Substitutions in a minibinder against a cupin domain-containing protein

The target is a cupin domain-containing protein from Bacteroidota.

Target sequence: MIRKSVPKQAPQVSAAVDGRTMHSDSRAEAILLTLQPGEEMPMHKNPFDVLFAGIKGEALLVCTDQTMTIIPGETIFVTADEDRAWQNKGQVKAQILVFKILS

Starting binder sequence: SVNMKDLNPEEKKKERERRYKLKKKLFKRNRKLAKQLEKAEKEYKKTGSEKAKKRIEELEEKIREVKQQMRSLGPNF

Computed backbone of the complex, before any changes:
């Protein structure tokens, strides 16, 4: 099976910070997060591993003991049980593709 | 549902841990349901039976409910 997904047509899973489901099956999900200037994803952790890929702009990943940026072409791997938050402290839109590793 | 904005730092930490523990339980349930759905989908592809189709619909509804419960506990990204 081959399926193309486009952000404008993808189901919205989050409205406060725009999150679009680009792929979802029992093994993995891909979510496109869009953070407008000044938007934040609050501190949280999840029981699955995630690979984040920078798509557009610059975003800040806030962890327990460190803070790091992501820009297009970069990845950040976060294991289950790690606290993190996302922030856009800039003046342009930031986009992050979230690969949830479920199995 | 507790509003995190009304909590002091220690209370926020405790509430986040409570939400995480419940997320873990819901995630395990979702994984179990997803395996059951995969099996029912294979049976439907093989047989086309109405029983398999109804089972798929039931499992999809349960999965939607679990996902909604997980989303109510904070971000799932």
């Amino acid at each position: 099976m081959i399926r193309k997904s486009v952000p404008k047509q993808a189901p919205q899973v989050s409205a406060a910070v725009d999150g679009r489901t680009m792929h979802s099956d029992s093994r993995a999900e891909a979510i496109l997060l869009t953070l407008q200037p000044g938007e934040e994803m609050p501190m949280h952790k999840n029981p699955f591993d995630v690979l984040f890929a920078g798509i557009k702009g610059e975003a800040l990943l806030v962890c327990t003991d460190q803070t790091m940026t992501i820009i297009p072409g970069e990845t950040i791997f976060v294991t289950a049980d790690e606290d993190r938050a996302w922030q856009n402290k800039g003046q342009v839109k930031a986009q992050i593709l979230v690969f949830k590793i479920l199995s | 549902s507790v509003n995190m904005k009304d909590l002091n730092p220690e209370e926020k930490k405790k509430e986040r841990e409570r939400r995480y523990k419940l997320k873990k339980k819901l995630f395990k349930r979702n994984r179990k349901l997803a395996k059951q759905l995969e099996k029912a989908e294979k049976e439907y592809k093989k047989t086309g039976s109405e029983k398999a189709k109804k089972r798929i619909e039931e499992l999809e509804e349960k999965i939607r409910e679990v996902k909604q419960q997980m989303r109510s506990l904070g971000p799932n990204f």

Every structure and outcome here comes from computation, and none has been measured.

Trial 1. The starting binder is our first working design. Its Lys23 hydrogen-bonds to target Asn46 and rests against Pro47, while its Asn30 has no steady partner. What does Lys23Trp + Asn30Tyr do to recognition? Result: Predicted recognition suffers greatly. The variant cannot be placed reliably on the target, so there are no contacts to interpret, and this trial alone cannot separate the substitutions.

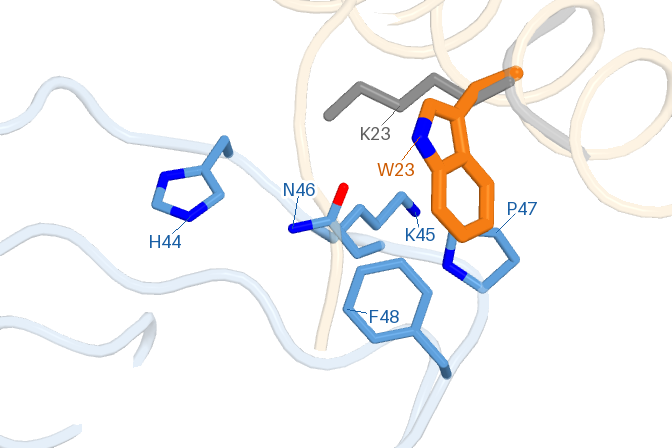
Lys23Trp is overlaid on the earlier pose near target Asn46 and Pro47, with the old side chain gray, the new one orange and target residues blue. Throughout, dashed lines are the polar contacts of just the one model drawn; the text counts only contacts that most of the models share.

Trial 2. Does Asn30Tyr alone, replacing that unengaged asparagine in helix 1, improve recognition? Result: Yes, predicted recognition improves, and this becomes the working design. Tyr30 lies against target Ser26 and Leu102 and hydrogen-bonds to the Ser26 backbone, probably reaching surface that asparagine cannot. The comparison also points to Lys23Trp as the damaging substitution in trial 1.

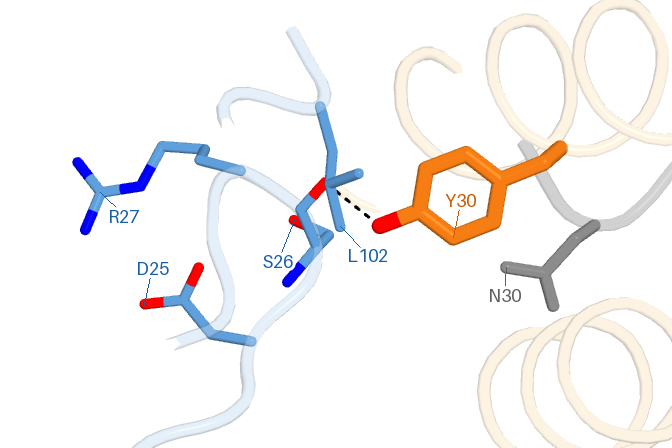
Asn30Tyr is shown beside target Ser26 and Leu102.

Trial 3. Asn76, in the binder's terminal loop, hydrogen-bonds through its backbone to target Lys100. Would an Asn76Pro variant bind better or worse? Result: Neither; predicted binding is about the same, so Asn76 stays. Proline keeps the backbone bond and touches target Val13, while binder Tyr20 loses hydrogen bonds to target Asn46 and Asp81. Gains and losses may cancel.

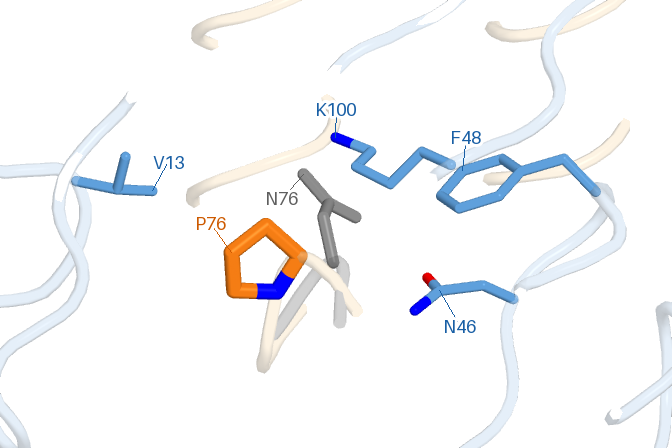
Asn76Pro is shown with target Val13 and Lys100.

Trial 4. Binder Tyr20, in helix 1, lies across target Lys45, Asn46, Pro47 and Asp81, hydrogen-bonding to Asp81 and the Asn46 backbone. How does Tyr20Arg + Asn76Gln, which also alters the loop by target Lys100, affect recognition? Result: Modelled recognition suffers badly. Arg20 retains only target Lys45, where like charges probably repel, and Gln76 merely grazes the target, without the backbone bond. Either could contribute.

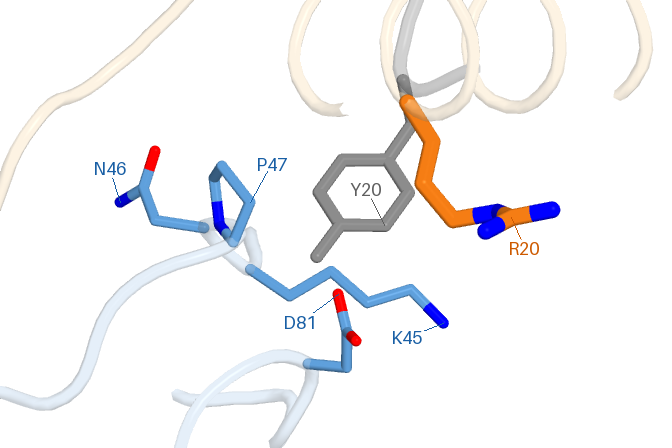
Tyr20Arg is shown among target Lys45, Asn46, Pro47 and Asp81.

Trial 5. Binder Arg31 hydrogen-bonds to the backbone of target Leu102 and touches Ser103. Does replacing it along with the same tyrosine, in Tyr20Asn + Arg31Thr, improve recognition? Result: No, predicted recognition worsens. Asn20 still touches target Lys45 and bonds to Asp81 but gives up Asn46 and Pro47, and Thr31 makes no lasting contact. Both smaller side chains seem to cover too little surface.

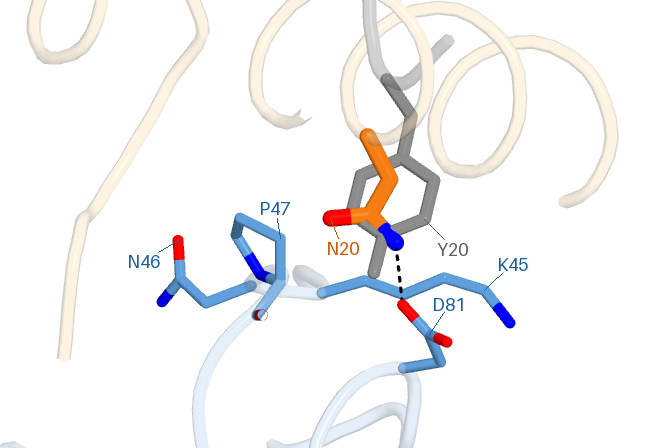
Tyr20Asn is shown among target Lys45, Asn46, Pro47 and Asp81.

Trial 6. Binder Tyr30 sits against target Ser26 and Leu102, while Met70 in helix 2 brushes target Pro47 and Phe48. Would Tyr30Thr + Met70Asn bind better or worse than the working design? Result: Far worse; predicted binding drops sharply. Neither new residue holds a contact. Losing the ring that helped in trial 2 probably matters, though Met70Asn may add to the cost.

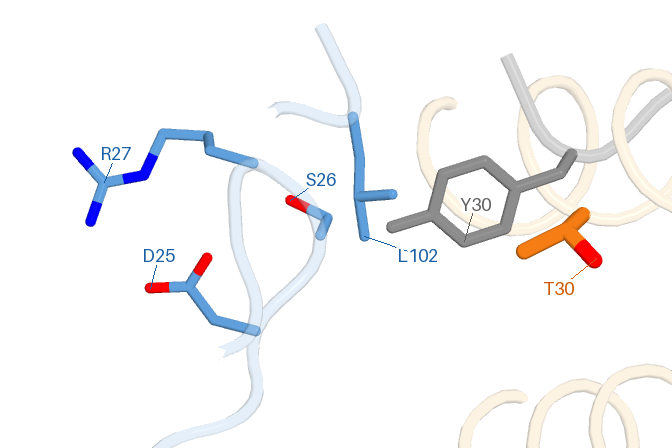
Tyr30Thr is shown beside target Ser26 and Leu102.

Trial 7. Pro75 in the binder's loop nestles against target Met41, Pro42 and His44, and binder Tyr20 covers the target's Lys45 to Pro47 stretch. What is the effect of Tyr20Lys + Pro75Asn? Result: Computed recognition suffers severely, and no dependable bound arrangement emerges. Lysine may be repelled by target Lys45, and removing proline may loosen the loop, but neither idea can be checked here.

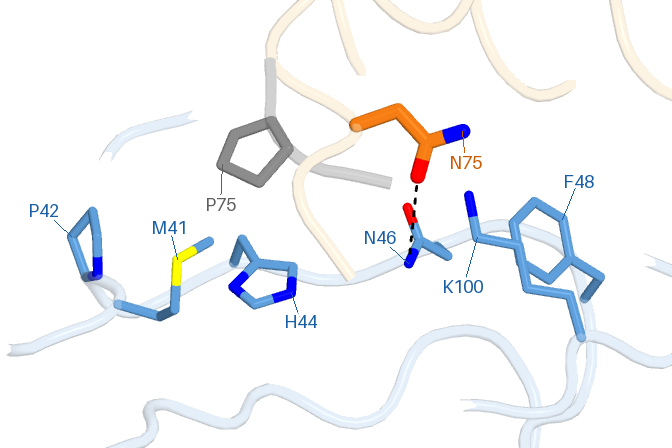
Pro75Asn is shown near target Met41, Pro42 and His44.

Trial 8. Binder Arg16, in helix 1, currently has no stable contact. The terminal Phe77 touches target Ala15, Ile31, Leu33, Met41 and Val98, with its backbone bonded to His44 and Asn46. Does Arg16Tyr + Phe77Met improve recognition? Result: Yes, predicted recognition improves, and both join the working design. Tyr16 rests on target His44 and Lys45, hydrogen-bonding to Asp83 and the Lys45 backbone. Met77 keeps target Ile31, Met41 and Val98 and extends its backbone bonding to Arg84, while binder Glu17 gains a salt bridge with target Lys45. The new ring, the more flexible hydrophobic end or both may be responsible.

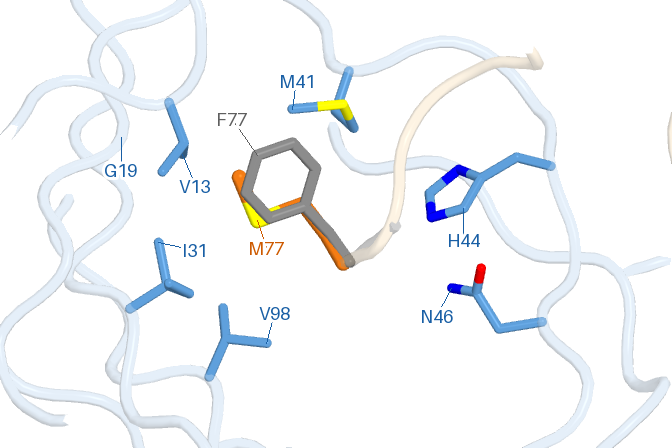
Phe77Met is shown among target Ile31, Met41, His44, Asn46 and Val98.

Trial 9. Binder Phe27 meets a hydrophobic patch of target Pro47, Phe48 and Leu102, and binder Tyr20 shares the proline. If we ordered Tyr20Lys + Phe27Gln, should we expect better or worse binding? Result: Much worse predicted binding, with no trustworthy placement on the target. Exchanging both rings for flexible polar side chains plausibly strips helix 1 of much of its packing.

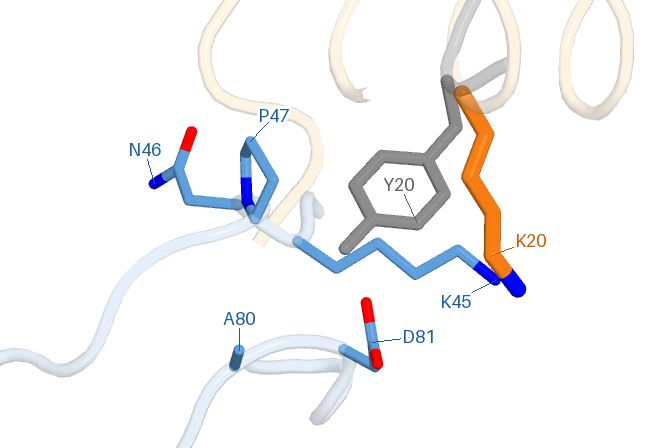
Tyr20Lys is overlaid on the earlier pose near target Lys45, Pro47 and Asp81.

Trial 10. Binder Lys23 hydrogen-bonds to target Asn46 and the Lys45 backbone and touches Pro47, the stretch that binder Tyr20 also covers. How does Tyr20Lys + Lys23Trp change recognition? Result: Predicted recognition deteriorates greatly, and the complex is too uncertain to read. As in trial 1, bulky tryptophan may be unable to reproduce lysine's bonds, though the tyrosine is lost here too.

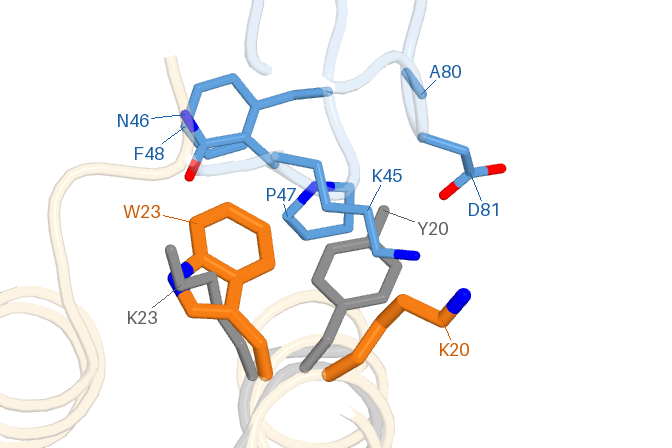
Tyr20Lys + Lys23Trp is overlaid on the earlier pose near target Lys45, Asn46, Pro47 and Asp81.

Trial 11. Binder Ala34, in helix 1, just reaches target Ser26, and binder Asn76 has its backbone bond to target Lys100. Does Ala34Tyr + Asn76Ser confer better recognition? Result: No, modelled recognition worsens. Tyr34 meets target Ser26, Arg27 and Ser103, and Ser76 keeps the backbone bond, but binder Arg31 loses its bond to target Leu102. The ring may crowd its neighbour, although the contacts do not settle the cause.

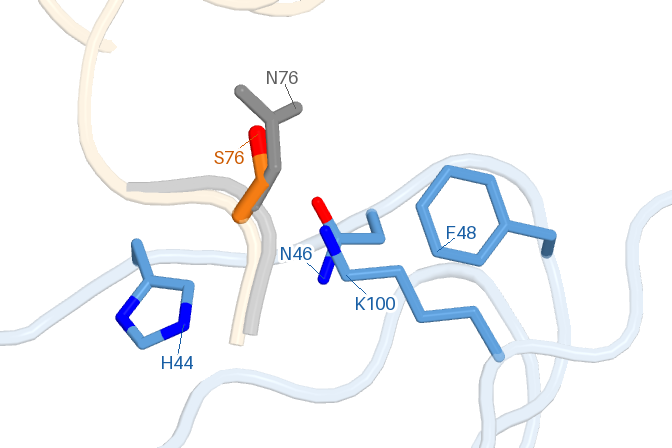
Asn76Ser is shown with target His44, Asn46, Phe48 and Lys100.

Trial 12. Binder Lys67, in helix 2, forms a salt bridge with target Glu29 and a hydrogen bond with Ser24. Is binding better or worse with Lys67Phe + Asn76His, which again changes the residue by target Lys100? Result: Worse; predicted binding drops. Phe67 trades its polar contacts for target Leu102, and binder Arg31 loses its bond there. His76 adds contacts with target Val13 and Lys100, and binder Arg71 pairs with target Glu29, but these apparently do not compensate.

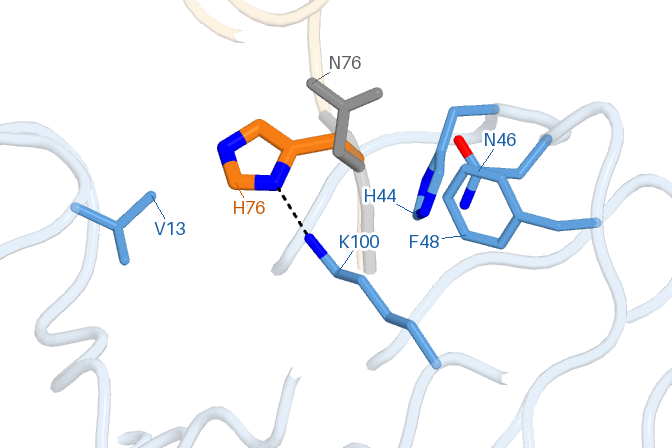
Asn76His is shown with target Val13 and Lys100.

Trial 13. Consider again binder Tyr20 and Lys23, both on the target's Lys45 to Pro47 stretch. What happens to recognition with Tyr20Lys + Lys23Tyr, which swaps them? Result: Predicted recognition suffers heavily, and no reliable complex is modelled. The composition is unchanged, which suggests that the exact placement of ring and charge matters.

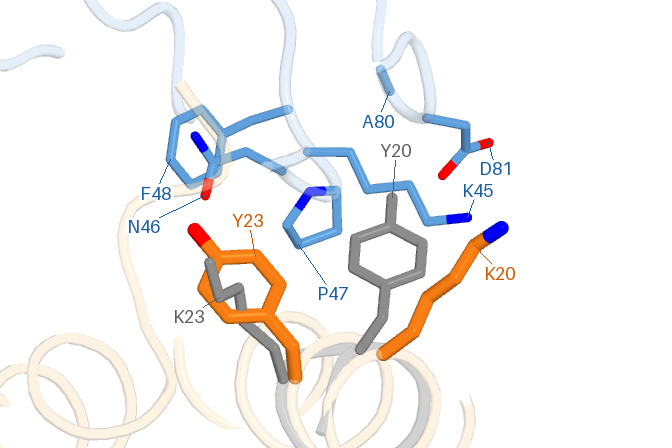
Tyr20Lys + Lys23Tyr is overlaid on the earlier pose near target Lys45, Asn46, Pro47 and Asp81.

Trial 14. Binder Lys23 engages target Lys45, Asn46 and Pro47, and binder Arg31 engages target Leu102 and Ser103. Does the chemically milder Lys23Arg + Arg31Gln improve recognition? Result: No, computed recognition worsens greatly. Arg23 keeps the hydrogen bonds but leaves target Pro47, and Gln31 only skims target Lys45. The binder shifts, moving its Tyr16 off target His44 and Lys45, so one or both original residues probably help to set its position.

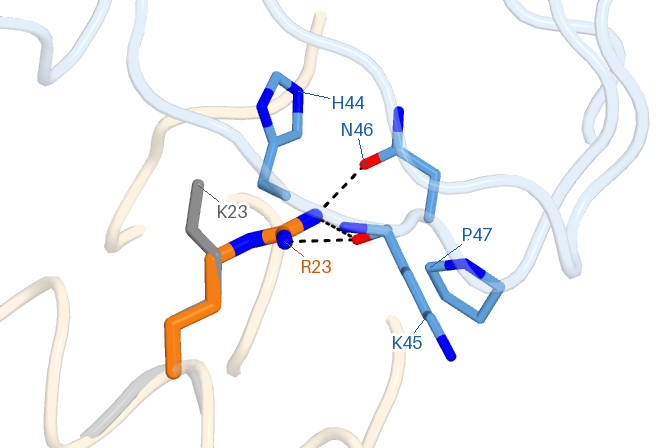
Lys23Arg is shown near target Lys45, Asn46 and Pro47, with the old binder overlaid on the new pose.

Trial 15. Binder Tyr16 contacts target His44, Lys45 and Asp83, and binder Asn76 bonds to target Lys100. Would Tyr16Gln + Asn76Ile bind better or worse? Result: Worse; expected binding falls. Ile76 preserves the backbone bond, whereas Gln16 finds no steady partner. The missing tyrosine is the likelier cause, though it is not tested alone.

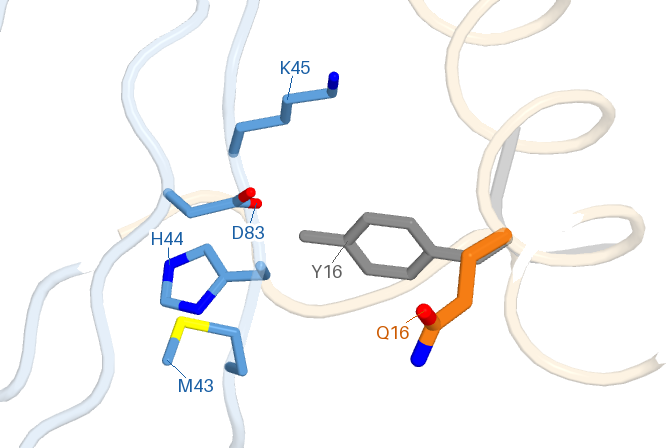
Tyr16Gln is shown beside target His44, Lys45 and Asp83.

Trial 16. Binder Pro9, in helix 1, has no regular target contact, and Arg71, in helix 2, only brushes target Val13. What effect does Pro9Glu + Arg71Tyr have? Result: Predicted recognition improves, and both are carried into the working design. Tyr71 settles against target Val13 and hydrogen-bonds to Lys100, a pairing that plausibly suits a ring tipped with a hydroxyl. Glu9 remains unengaged, but an effect on the helix cannot be excluded.

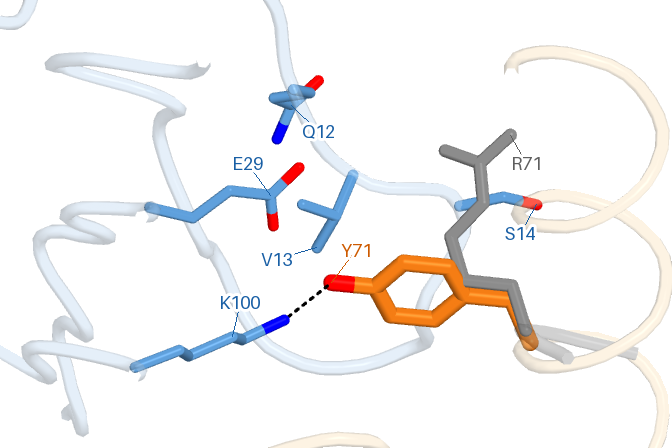
Arg71Tyr is shown with target Val13, Glu29 and Lys100.

Trial 17. Binder Glu17, in helix 1, forms a salt bridge with target Lys45. Does Glu17Ala improve recognition? Result: No; predicted recognition is essentially unaffected, and Glu17 stays. The bridge disappears, as does the bond from binder Tyr30 to the target's Ser26 backbone. Perhaps competition from water leaves this charge pair worth little.

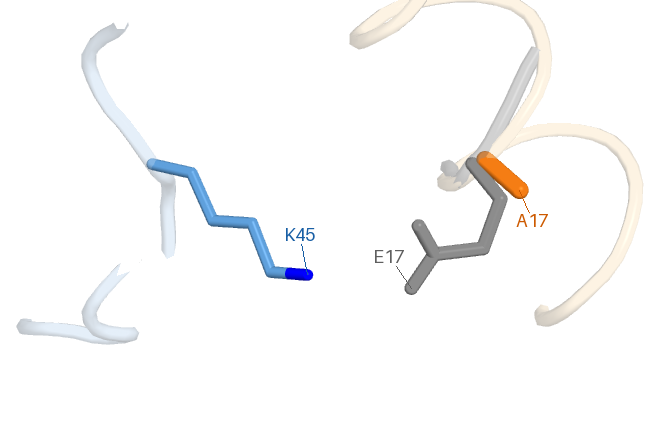
Glu17Ala is shown beside target Lys45.

Trial 18. Suppose the same partner of target Lys45 becomes a neutral amide. Does Glu17Asn bind better or worse? Result: Neither; modelled binding is about the same, and the working design stands. Asn17 has no persistent contact, which supports the inference that the bridge is dispensable.

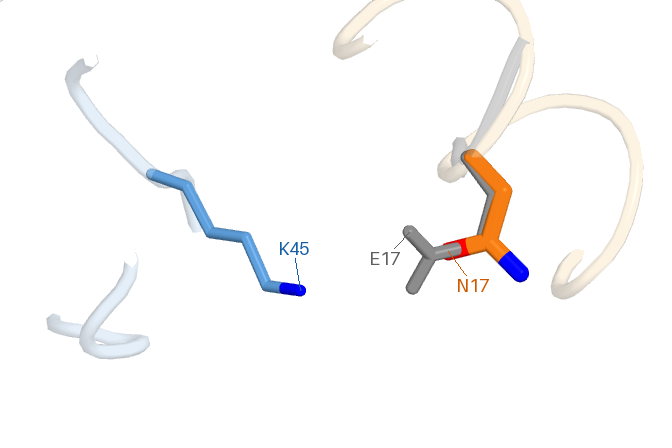
Glu17Asn is shown beside target Lys45.

Trial 19. Binder Lys23 bonds to target Lys45 and Asn46 and touches Pro47, while binder Pro75 fits against target Met41, Pro42 and His44. How does Lys23Leu + Pro75Leu affect recognition? Result: Predicted recognition suffers greatly, and neither is kept. Leu23 still touches target Pro47, but its side chain cannot hydrogen-bond. Leu75 makes only glancing contact, and binder Tyr16 loses its bonds to target His44 and Asp83. Hydrophobic bulk seems a poor replacement for lysine's amine, proline's shape or both.

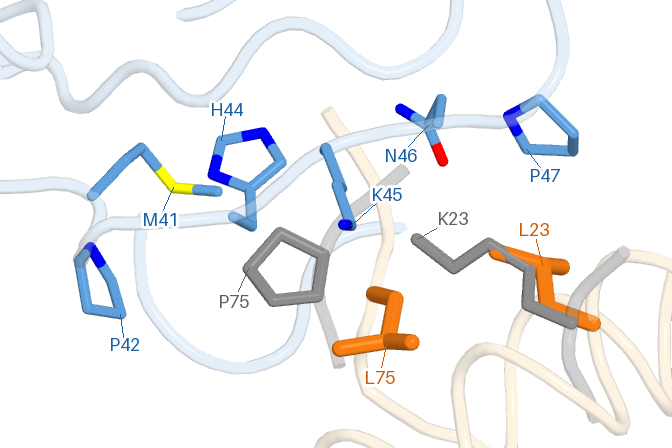
Lys23Leu + Pro75Leu is shown with target Met41, Pro42, His44, Lys45, Asn46 and Pro47.

The best design is the one from trial 16, carrying Pro9Glu + Arg16Tyr + Asn30Tyr + Arg71Tyr + Phe77Met. It is predicted to bind far better than the starting binder, with a confidently modelled interface.

Final binder sequence: SVNMKDLNEEEKKKEYERRYKLKKKLFKRYRKLAKQLEKAEKEYKKTGSEKAKKRIEELEEKIREVKQQMYSLGPNM

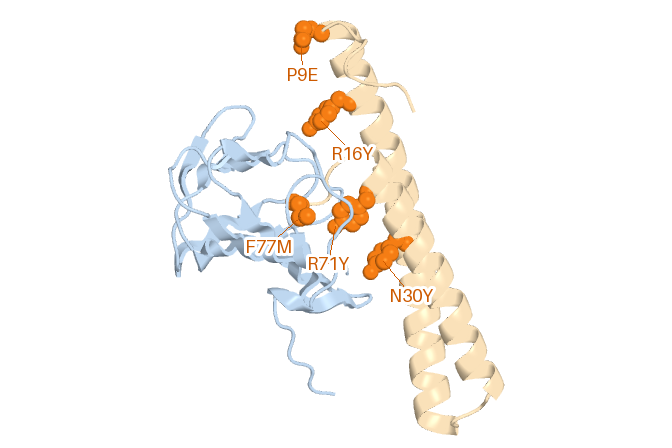
The final complex is shown with the target pale blue, the binder pale orange and the side chains that differ from the start as orange spheres.

What, then, does this target want from a binder? Along the target loop from Met43 to Phe48, the predictions favor tyrosines at binder positions 16 and 20, which cover the loop and hydrogen-bond to target Asp83 and Asp81, respectively. They also favor a hydrogen-bonding lysine at 23 and a hydrophobic ring at 27. Around target Ser26, Leu102 and Ser103, they favor binder Tyr30 and Arg31. Only Tyr30 has its benefit shown by a single substitution; most other preferences are inferred from pairs.

On helix 2, the favored residues are a lysine at 67, facing target Glu29, and a tyrosine at 71, meeting target Val13 and Lys100. The binder's loop does best with proline at 75 and methionine at 77, the latter against target Ile31, Met41 and Val98. Binder position 76 bonds through its backbone, with no replacement showing an advantage, and position 17 tolerates losing its charge.

The predictions argue against a positive charge at binder position 20 beside target Lys45, against aromatic or purely hydrophobic residues at 23, and against trading the interface rings for smaller polar side chains. They favor adding packing and hydrogen bonds where a side chain is doing little, provided the existing anchors stay in place.